# Nanobody mutations against a DUF559 domain-containing protein

The target, a DUF559 domain-containing protein from Stieleria neptunia: MLRNRRCRNQKFRREYPIAPYTVDFCCVDLKLIVEVDGKQLQTDEGRQYDQRRDQYLAEQGYQVVRIPGYEALRNPAAVRHQIEHAIDALL

The starting nanobody, numbered sequentially: QVQLVESGGGLVQAGGSLRLSCAASERTLSNFGMGWFRQAPGKEREFVAAISRSGRRTDYADSVKGRFTISRDNNKNTISLQMNSLKPEDTAVYYCAALFLLNRWKEESGYDHWGQGTQVTVSS

Co-folded model of the target and the binder:
């Protein structure tokens, strides 16, 4: 849960569609995406897909916090802090 | 799509000042955090300064803190870098960039749109 004093009531939607893609979490009001990356494809095709997706999301005005999946499990306090910092940067 | 154009570079003597500007065509910068990076010949591009979307938060590389000031004017759709007390070590191509990864705003990989760069040369 996000604990920023100006943003602690920010609503995140899970598995939010930004066609043609879906993102893990999105705060629609701030155009903030939070993604927990468990695995990244290391093929040329996987890298090209990720680049196109990132470019599209940026062109639509979204900004992203990208968290390694192992960090989300091991250190949820640090992850919460990163998300709060990102919300604060958008305010 | 965001296109960023830097201006204001040039030749200046050590101790002097320059003000760089970054403008976007066709898009408002007010939706993005922004940063300045620089690259000297034969070196990697390095972080200089960043400013949040709102302008309320800033950060600087230690080497420029106290001498450089990043600012934004969202009404004019620009960001600026005021560079005072310039040193020969500040000689580089300076790039503005639009922030994408908010938790990486001091890292090149956190930015997805880059300007063409403007040369700053500081003579001793």
């Amino acid at each position: 849960m996000l604990r920023n004093r100006r943003c602690r009531n920010q609503k995140f939607r899970r598995e939010y569609p930004i066609a043609p893609y879906t993102v893990d979490f999105c705060c629609v009001d701030l155009k903030l995406i939070v993604e927990v990356d468990g695995k990244q494809l290391q093929t040329d095709e996987g890298r090209q897909y990720d680049q196109r997706r990132d470019q599209y999301l940026a062109e639509q005005g979204y900004q992203v916090v990208r968290i390694p999946g192992y960090e989300a499990l091991r250190n949820p306090a640090a992850v919460r802090h990163q998300i709060e910092h990102a919300i604060d940067a958008l305010l | 799509q965001v296109q960023l154009v830097e201006s204001g570079g040039g030749l200046v003597q050590a101790g002097g000042s320059l003000r760089l500007s970054c403008a976007a065509s066709e898009r408002t910068l007010s939706n993005f955090g922004m940063g300045w990076f620089r690259q000297a010949p034969g070196k990697e591009r390095e972080f200089v300064a960043a400013i949040s979307r709102s302008g309320r938060r800033t950060d600087y590389a230690d080497s420029v803190k106290g001498r450089f000031t990043i600012s934004r004017d969202n009404n004019k759709n620009t960001i600026s870098l005021q560079m005072n007390s310039l040193k020969p070590e500040d000689t580089a191509v300076y790039y503005c960039a639009a922030l994408f990864l908010l938790n990486r705003w001091k890292e090149e990989s956190g930015y997805d749109h880059w300007g063409q760069g403007t040369q700053v040369t500081v003579s001793s």

Every structure and outcome here is a computational prediction, and nothing comes from an experiment.

## Round 1: L to V at position 99, N to L at position 103

We begin in CDR3. The backbone of L99 hydrogen-bonds to target Q63, while N103 rests on target V65 and hydrogen-bonds to Q82 and the backbone of R66.

Computed binding drops sharply, leaving no reliable pose. Leucine cannot make asparagine's side-chain hydrogen bonds, a likely cost, though valine may contribute.

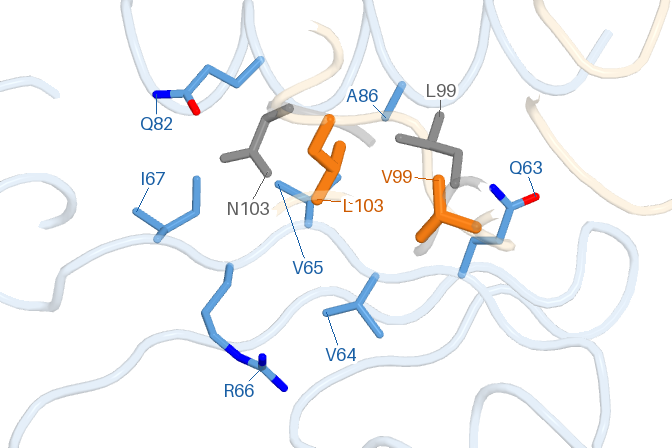
L to V at position 99 and N to L at position 103, overlaid on the earlier pose near target Q63, R66 and Q82, with old side chains gray, new ones orange and target residues blue. Each close-up shows one of several predicted models, with close polar atoms joined by dashes; the discussion ignores those that don't recur across predictions.

## Round 2: F to Y at position 100, N to F at position 103

F100 lies against target D54, L57 and A58 and pairs backbones with V64. N103 holds target Q82 and R66.

Down goes computed binding, and the placement is uncertain. Tyrosine keeps the ring, so I suspect the bulky, nonpolar replacement for N103.

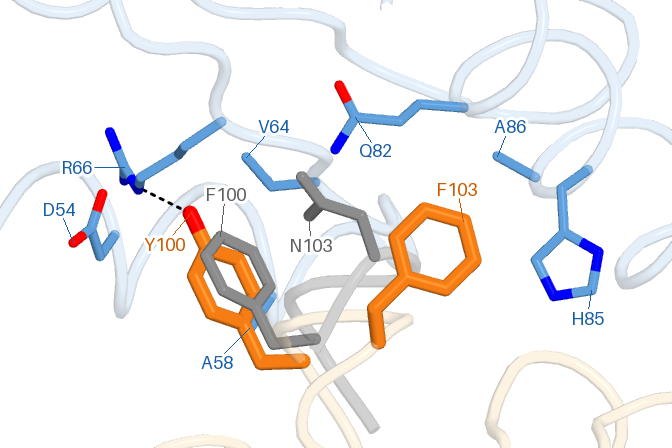
F to Y at position 100 and N to F at position 103, with target D54, V64, R66 and Q82.

## Round 3: S to R at position 52, L to N at position 99

S52, in CDR2, sits against target A89. L99 meets target Q63 through its backbone.

Computed binding falls, with no dependable pose. Arginine may crowd A89, or leucine may be needed to shape CDR3.

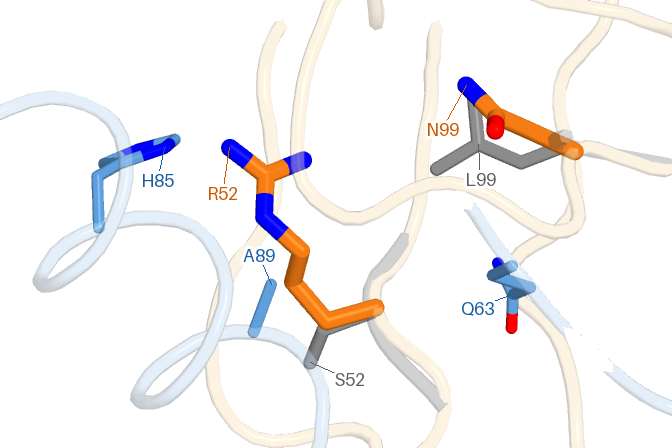
S to R at position 52 and L to N at position 99, overlaid on the earlier pose near target Q63 and A89.

## Round 4: R to Q at position 27, R to Y at position 56

R27, in CDR1, hydrogen-bonds to the backbone of target E59. R56, in CDR2, grazes target L91.

This pair lowers computed binding and leaves the pose unsettled. Two positive charges disappear, but such sparse contacts don't explain the loss.

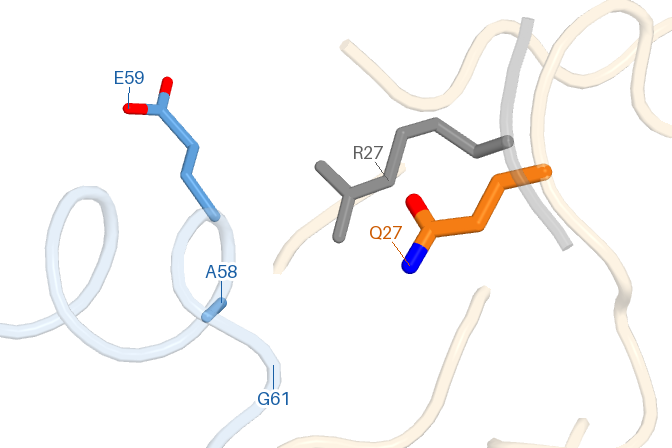
R to Q at position 27, with target A58, E59 and G61.

## Round 5: R to G at position 27, F to N at position 32

R27 reaches target E59, and its CDR1 neighbor F32 covers target G61 and Q63.

Computed binding hardly moves, so we keep the starting design. G27 has no lasting contact, and N32 only brushes Q63. Apparently both original side chains are dispensable, which casts suspicion on position 56 in the previous round.

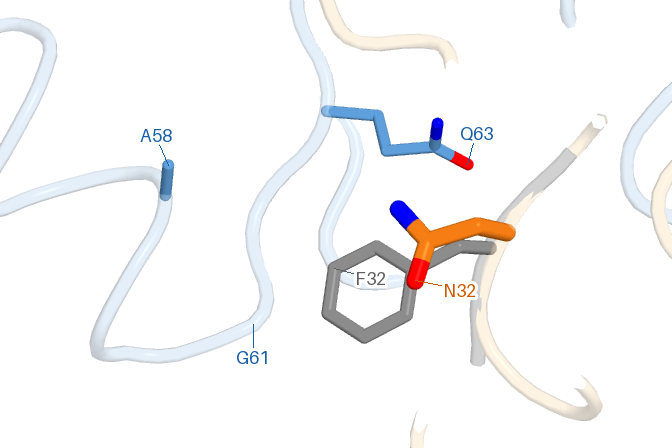
F to N at position 32, with target A58, G61 and Q63.

## Round 6: F to G at position 32, H to N at position 113

F32 leans on target G61 and Q63. H113, in CDR3, has no regular target partner.

Computed binding stays level, and neither mutation is kept. G32 skims Q63, and N113 remains uninvolved. Again the ring at 32 looks optional.

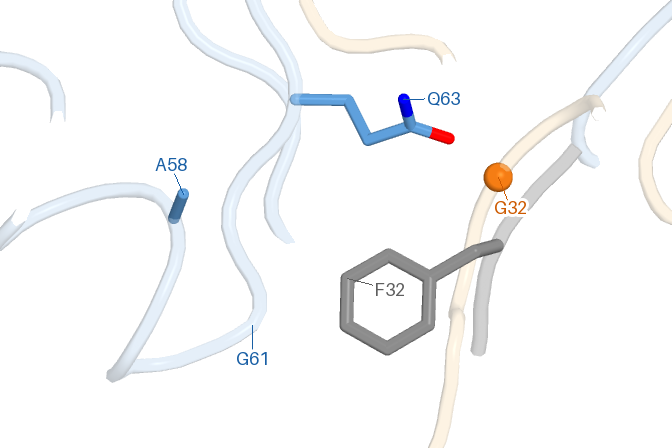
F to G at position 32, with target G61 and Q63.

## Round 7: R to Y at position 53, L to Q at position 99

R53, in CDR2, lies against target L90 and hydrogen-bonds to its backbone. L99 has its backbone bond to target Q63.

We see computed binding go down, without a trustworthy pose. Arginine may suit the exposed carbonyls at the end of this target helix, but L99 changes too.

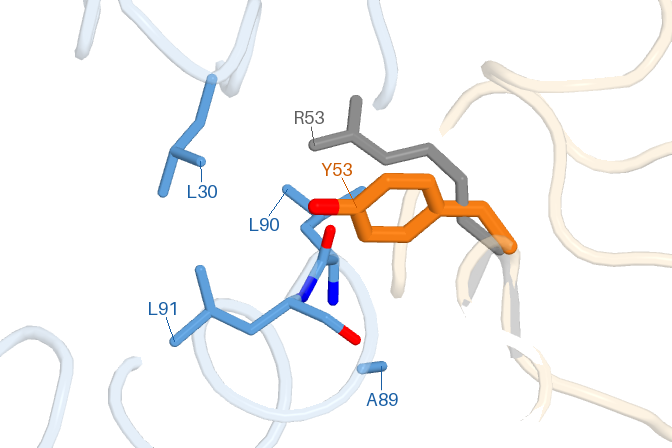
R to Y at position 53, overlaid on the earlier pose near target A89, L90 and L91.

## Round 8: F to R at position 100, R to P at position 104

F100 nestles between the target's D54 helix and V64 strand. R104, also in CDR3, just reaches target R66.

Computed binding declines, and no clear pose emerges. Arginine puts charge against a largely nonpolar patch, and proline could distort the loop.

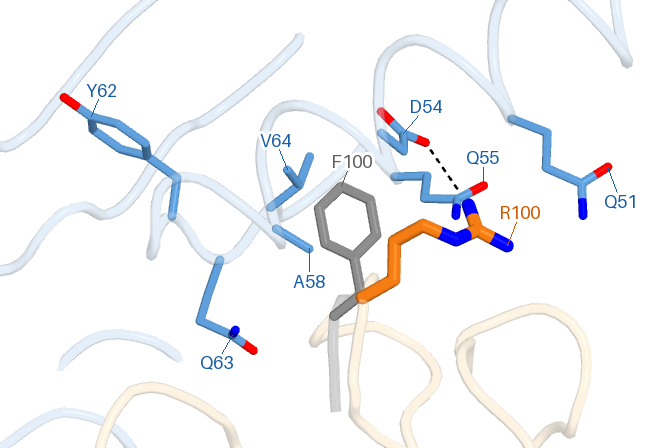
F to R at position 100, with target D54, A58 and V64.

## Round 9: F to H at position 32, L to S at position 99

F32 touches target G61 and Q63, and the backbone of L99 also meets Q63.

The result is lower computed binding and a doubtful placement. Since position 32 tolerates even glycine, L99 is the likelier loss. Its side chain may support the loop, as a backbone bond alone wouldn't require leucine.

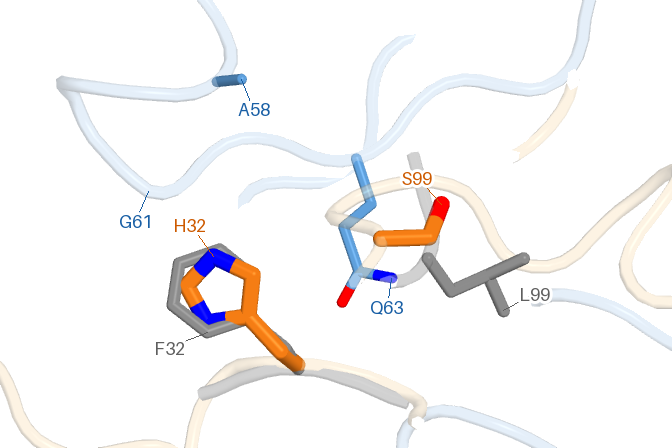
F to H at position 32 and L to S at position 99, overlaid on the earlier pose near target G61 and Q63.

## Round 10: S to M at position 54, F to Y at position 100

The binder's S54 hydrogen-bonds to the backbone of target L91. F100 contacts target D54, L57, A58 and V64.

Computed binding is essentially unchanged, so the starting design stays. M54 trades the hydrogen bond for packing on L91. Y100 keeps most of its packing and hydrogen-bonds to target D54. Tyrosine seems acceptable, pointing to position 103 as the problem in round 2.

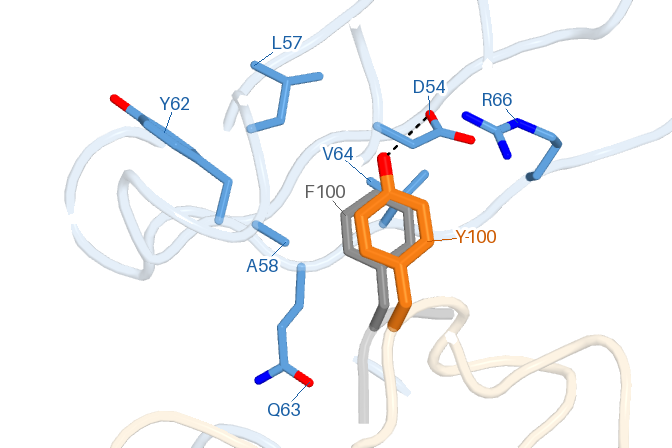
F to Y at position 100, with target D54, L57, A58 and V64.

## Round 11: F to S at position 100, K to R at position 106

F100 fills the space beside target A58 and V64. K106, in CDR3, makes no persistent target contact.

Computed binding goes down, and the pose becomes unreliable. Lysine to arginine is conservative, so losing the ring is the probable cause.

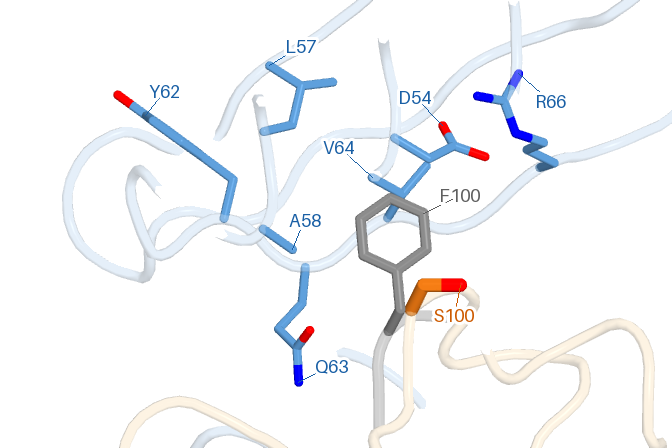
F to S at position 100, with target L57, A58 and V64.

## Round 12: G to R at position 33, L to K at position 101

G33, in CDR1, lightly touches target Q63. L101, in CDR3, rests on target V64 and R66.

Here computed binding weakens, with no convincing pose. Lysine may be repelled by R66, and arginine may not fit at 33.

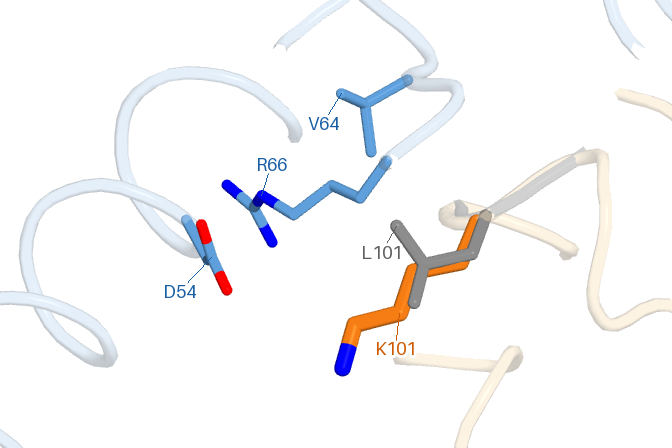
L to K at position 101, with target D54, V64 and R66.

## Round 13: G to V at position 33, L to I at position 101

Again we change G33, near target Q63, and L101, on target V64 and R66.

Computed binding goes up, and this becomes the best design so far. V33 packs against A89, while I101 keeps only R66. Binder F100 gains Q63 and L102 gains V65, although F32 loses its packing. Valine may fill a gap and settle CDR3.

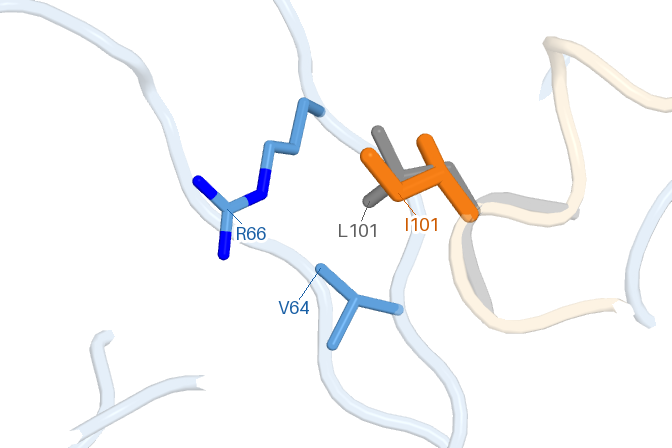
L to I at position 101, with target V64 and R66.

## Round 14: S to T at position 54, F to L at position 100

The binder's S54 bonds to the backbone of target L91. F100 now contacts target D54, L57, A58 and Y62 through V64.

Computed binding plunges against the best design so far. T54 keeps its bond and adds packing, but L100 retains only the backbone pairing with V64. Being hydrophobic seems insufficient here without a broad, flat ring.

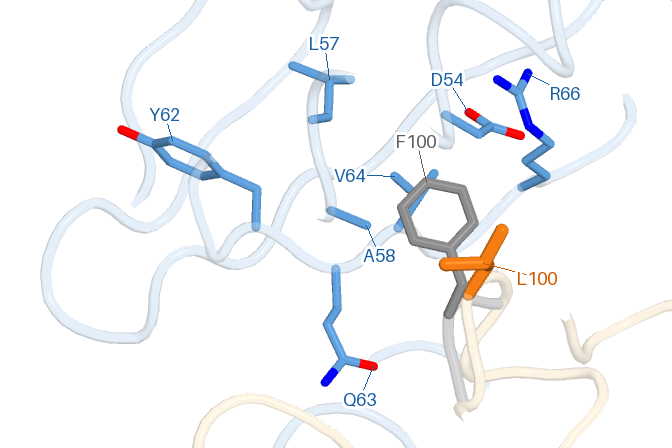
F to L at position 100, with target D54, L57, A58 and V64.

## Round 15: F to Q at position 32, D to M at position 112

On the round 13 design, F32 only grazes target Q63, and D112, in CDR3, grazes target A58.

Computed binding rises, and we keep both mutations. Q32 stays marginal, while M112 lies against target D54 and Q55. Binder R53 and L99 gain hydrogen bonds to Q63, and R56 to L91. Methionine plausibly helps by adding packing and removing a negative charge near D54.

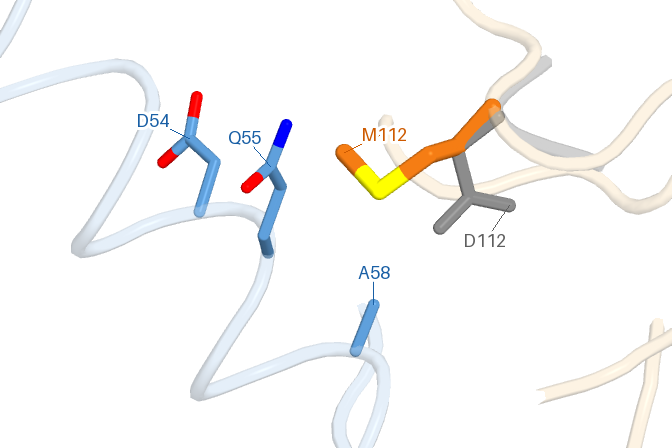
D to M at position 112, with target D54, Q55 and A58.

## Round 16: S to Y at position 54, I to L at position 101

The binder's S54 still bonds to target L91, and I101 rests on target R66.

Up goes computed binding, and both mutations stay. Y54 covers L90 and L91, and the restored L101 regains V64. This packing seems to outweigh losing V33's contact with A89 and R53's hydrogen bonds to Q63 and L90.

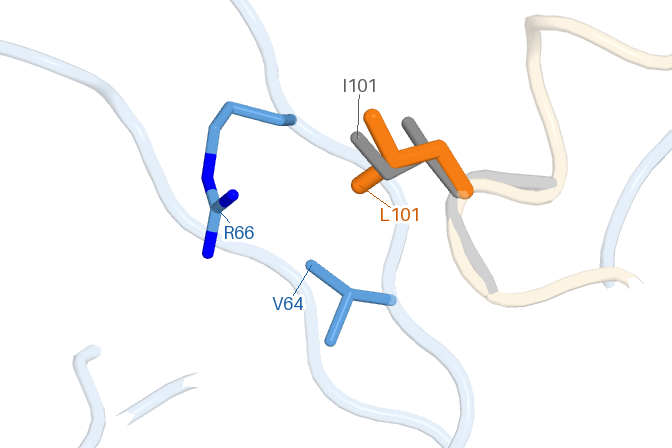
I to L at position 101, with target V64 and R66.

## What this target wants

The best design overall is this last one: QVQLVESGGGLVQAGGSLRLSCAASERTLSNQVMGWFRQAPGKEREFVAAISRYGRRTDYADSVKGRFTISRDNNKNTISLQMNSLKPEDTAVYYCAALFLLNRWKEESGYMHWGQGTQVTVSS

It carries Q32, V33, Y54 and M112. Its computed binding is far above the start, with a confidently modelled interface.

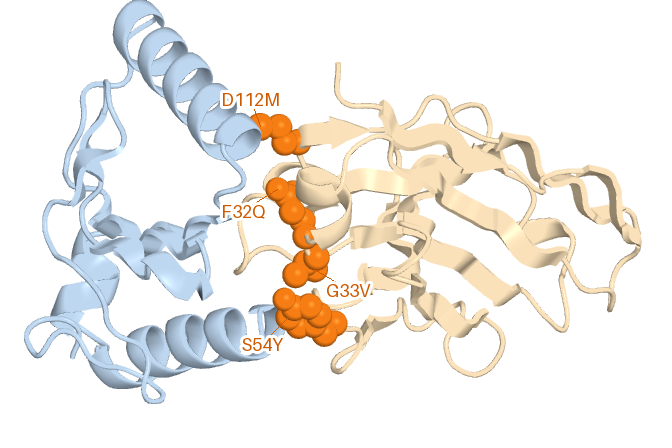
The final complex, with the target pale blue, the binder pale orange and side chains that differ from the start as orange spheres.

The predictions favor a CDR3 that pairs backbones with target V64 through positions 100 and 102. They favor an aromatic ring at 100, leucines at 99, 101 and 102, and asparagine at 103 for target Q82 and R66. Around that core, they favor methionine at 112 against target D54 and Q55, valine at 33, and tyrosine at 54 over target L90 and L91, with S52, R53 and R56 retained. Positions 27 and 32 look permissive.

Because mutations come in pairs, individual credit remains an inference. Still, the predictions argue against replacing L99, losing the ring at 100, putting nonpolar residues at 103, or bringing positive charge to 33, 52 or 101.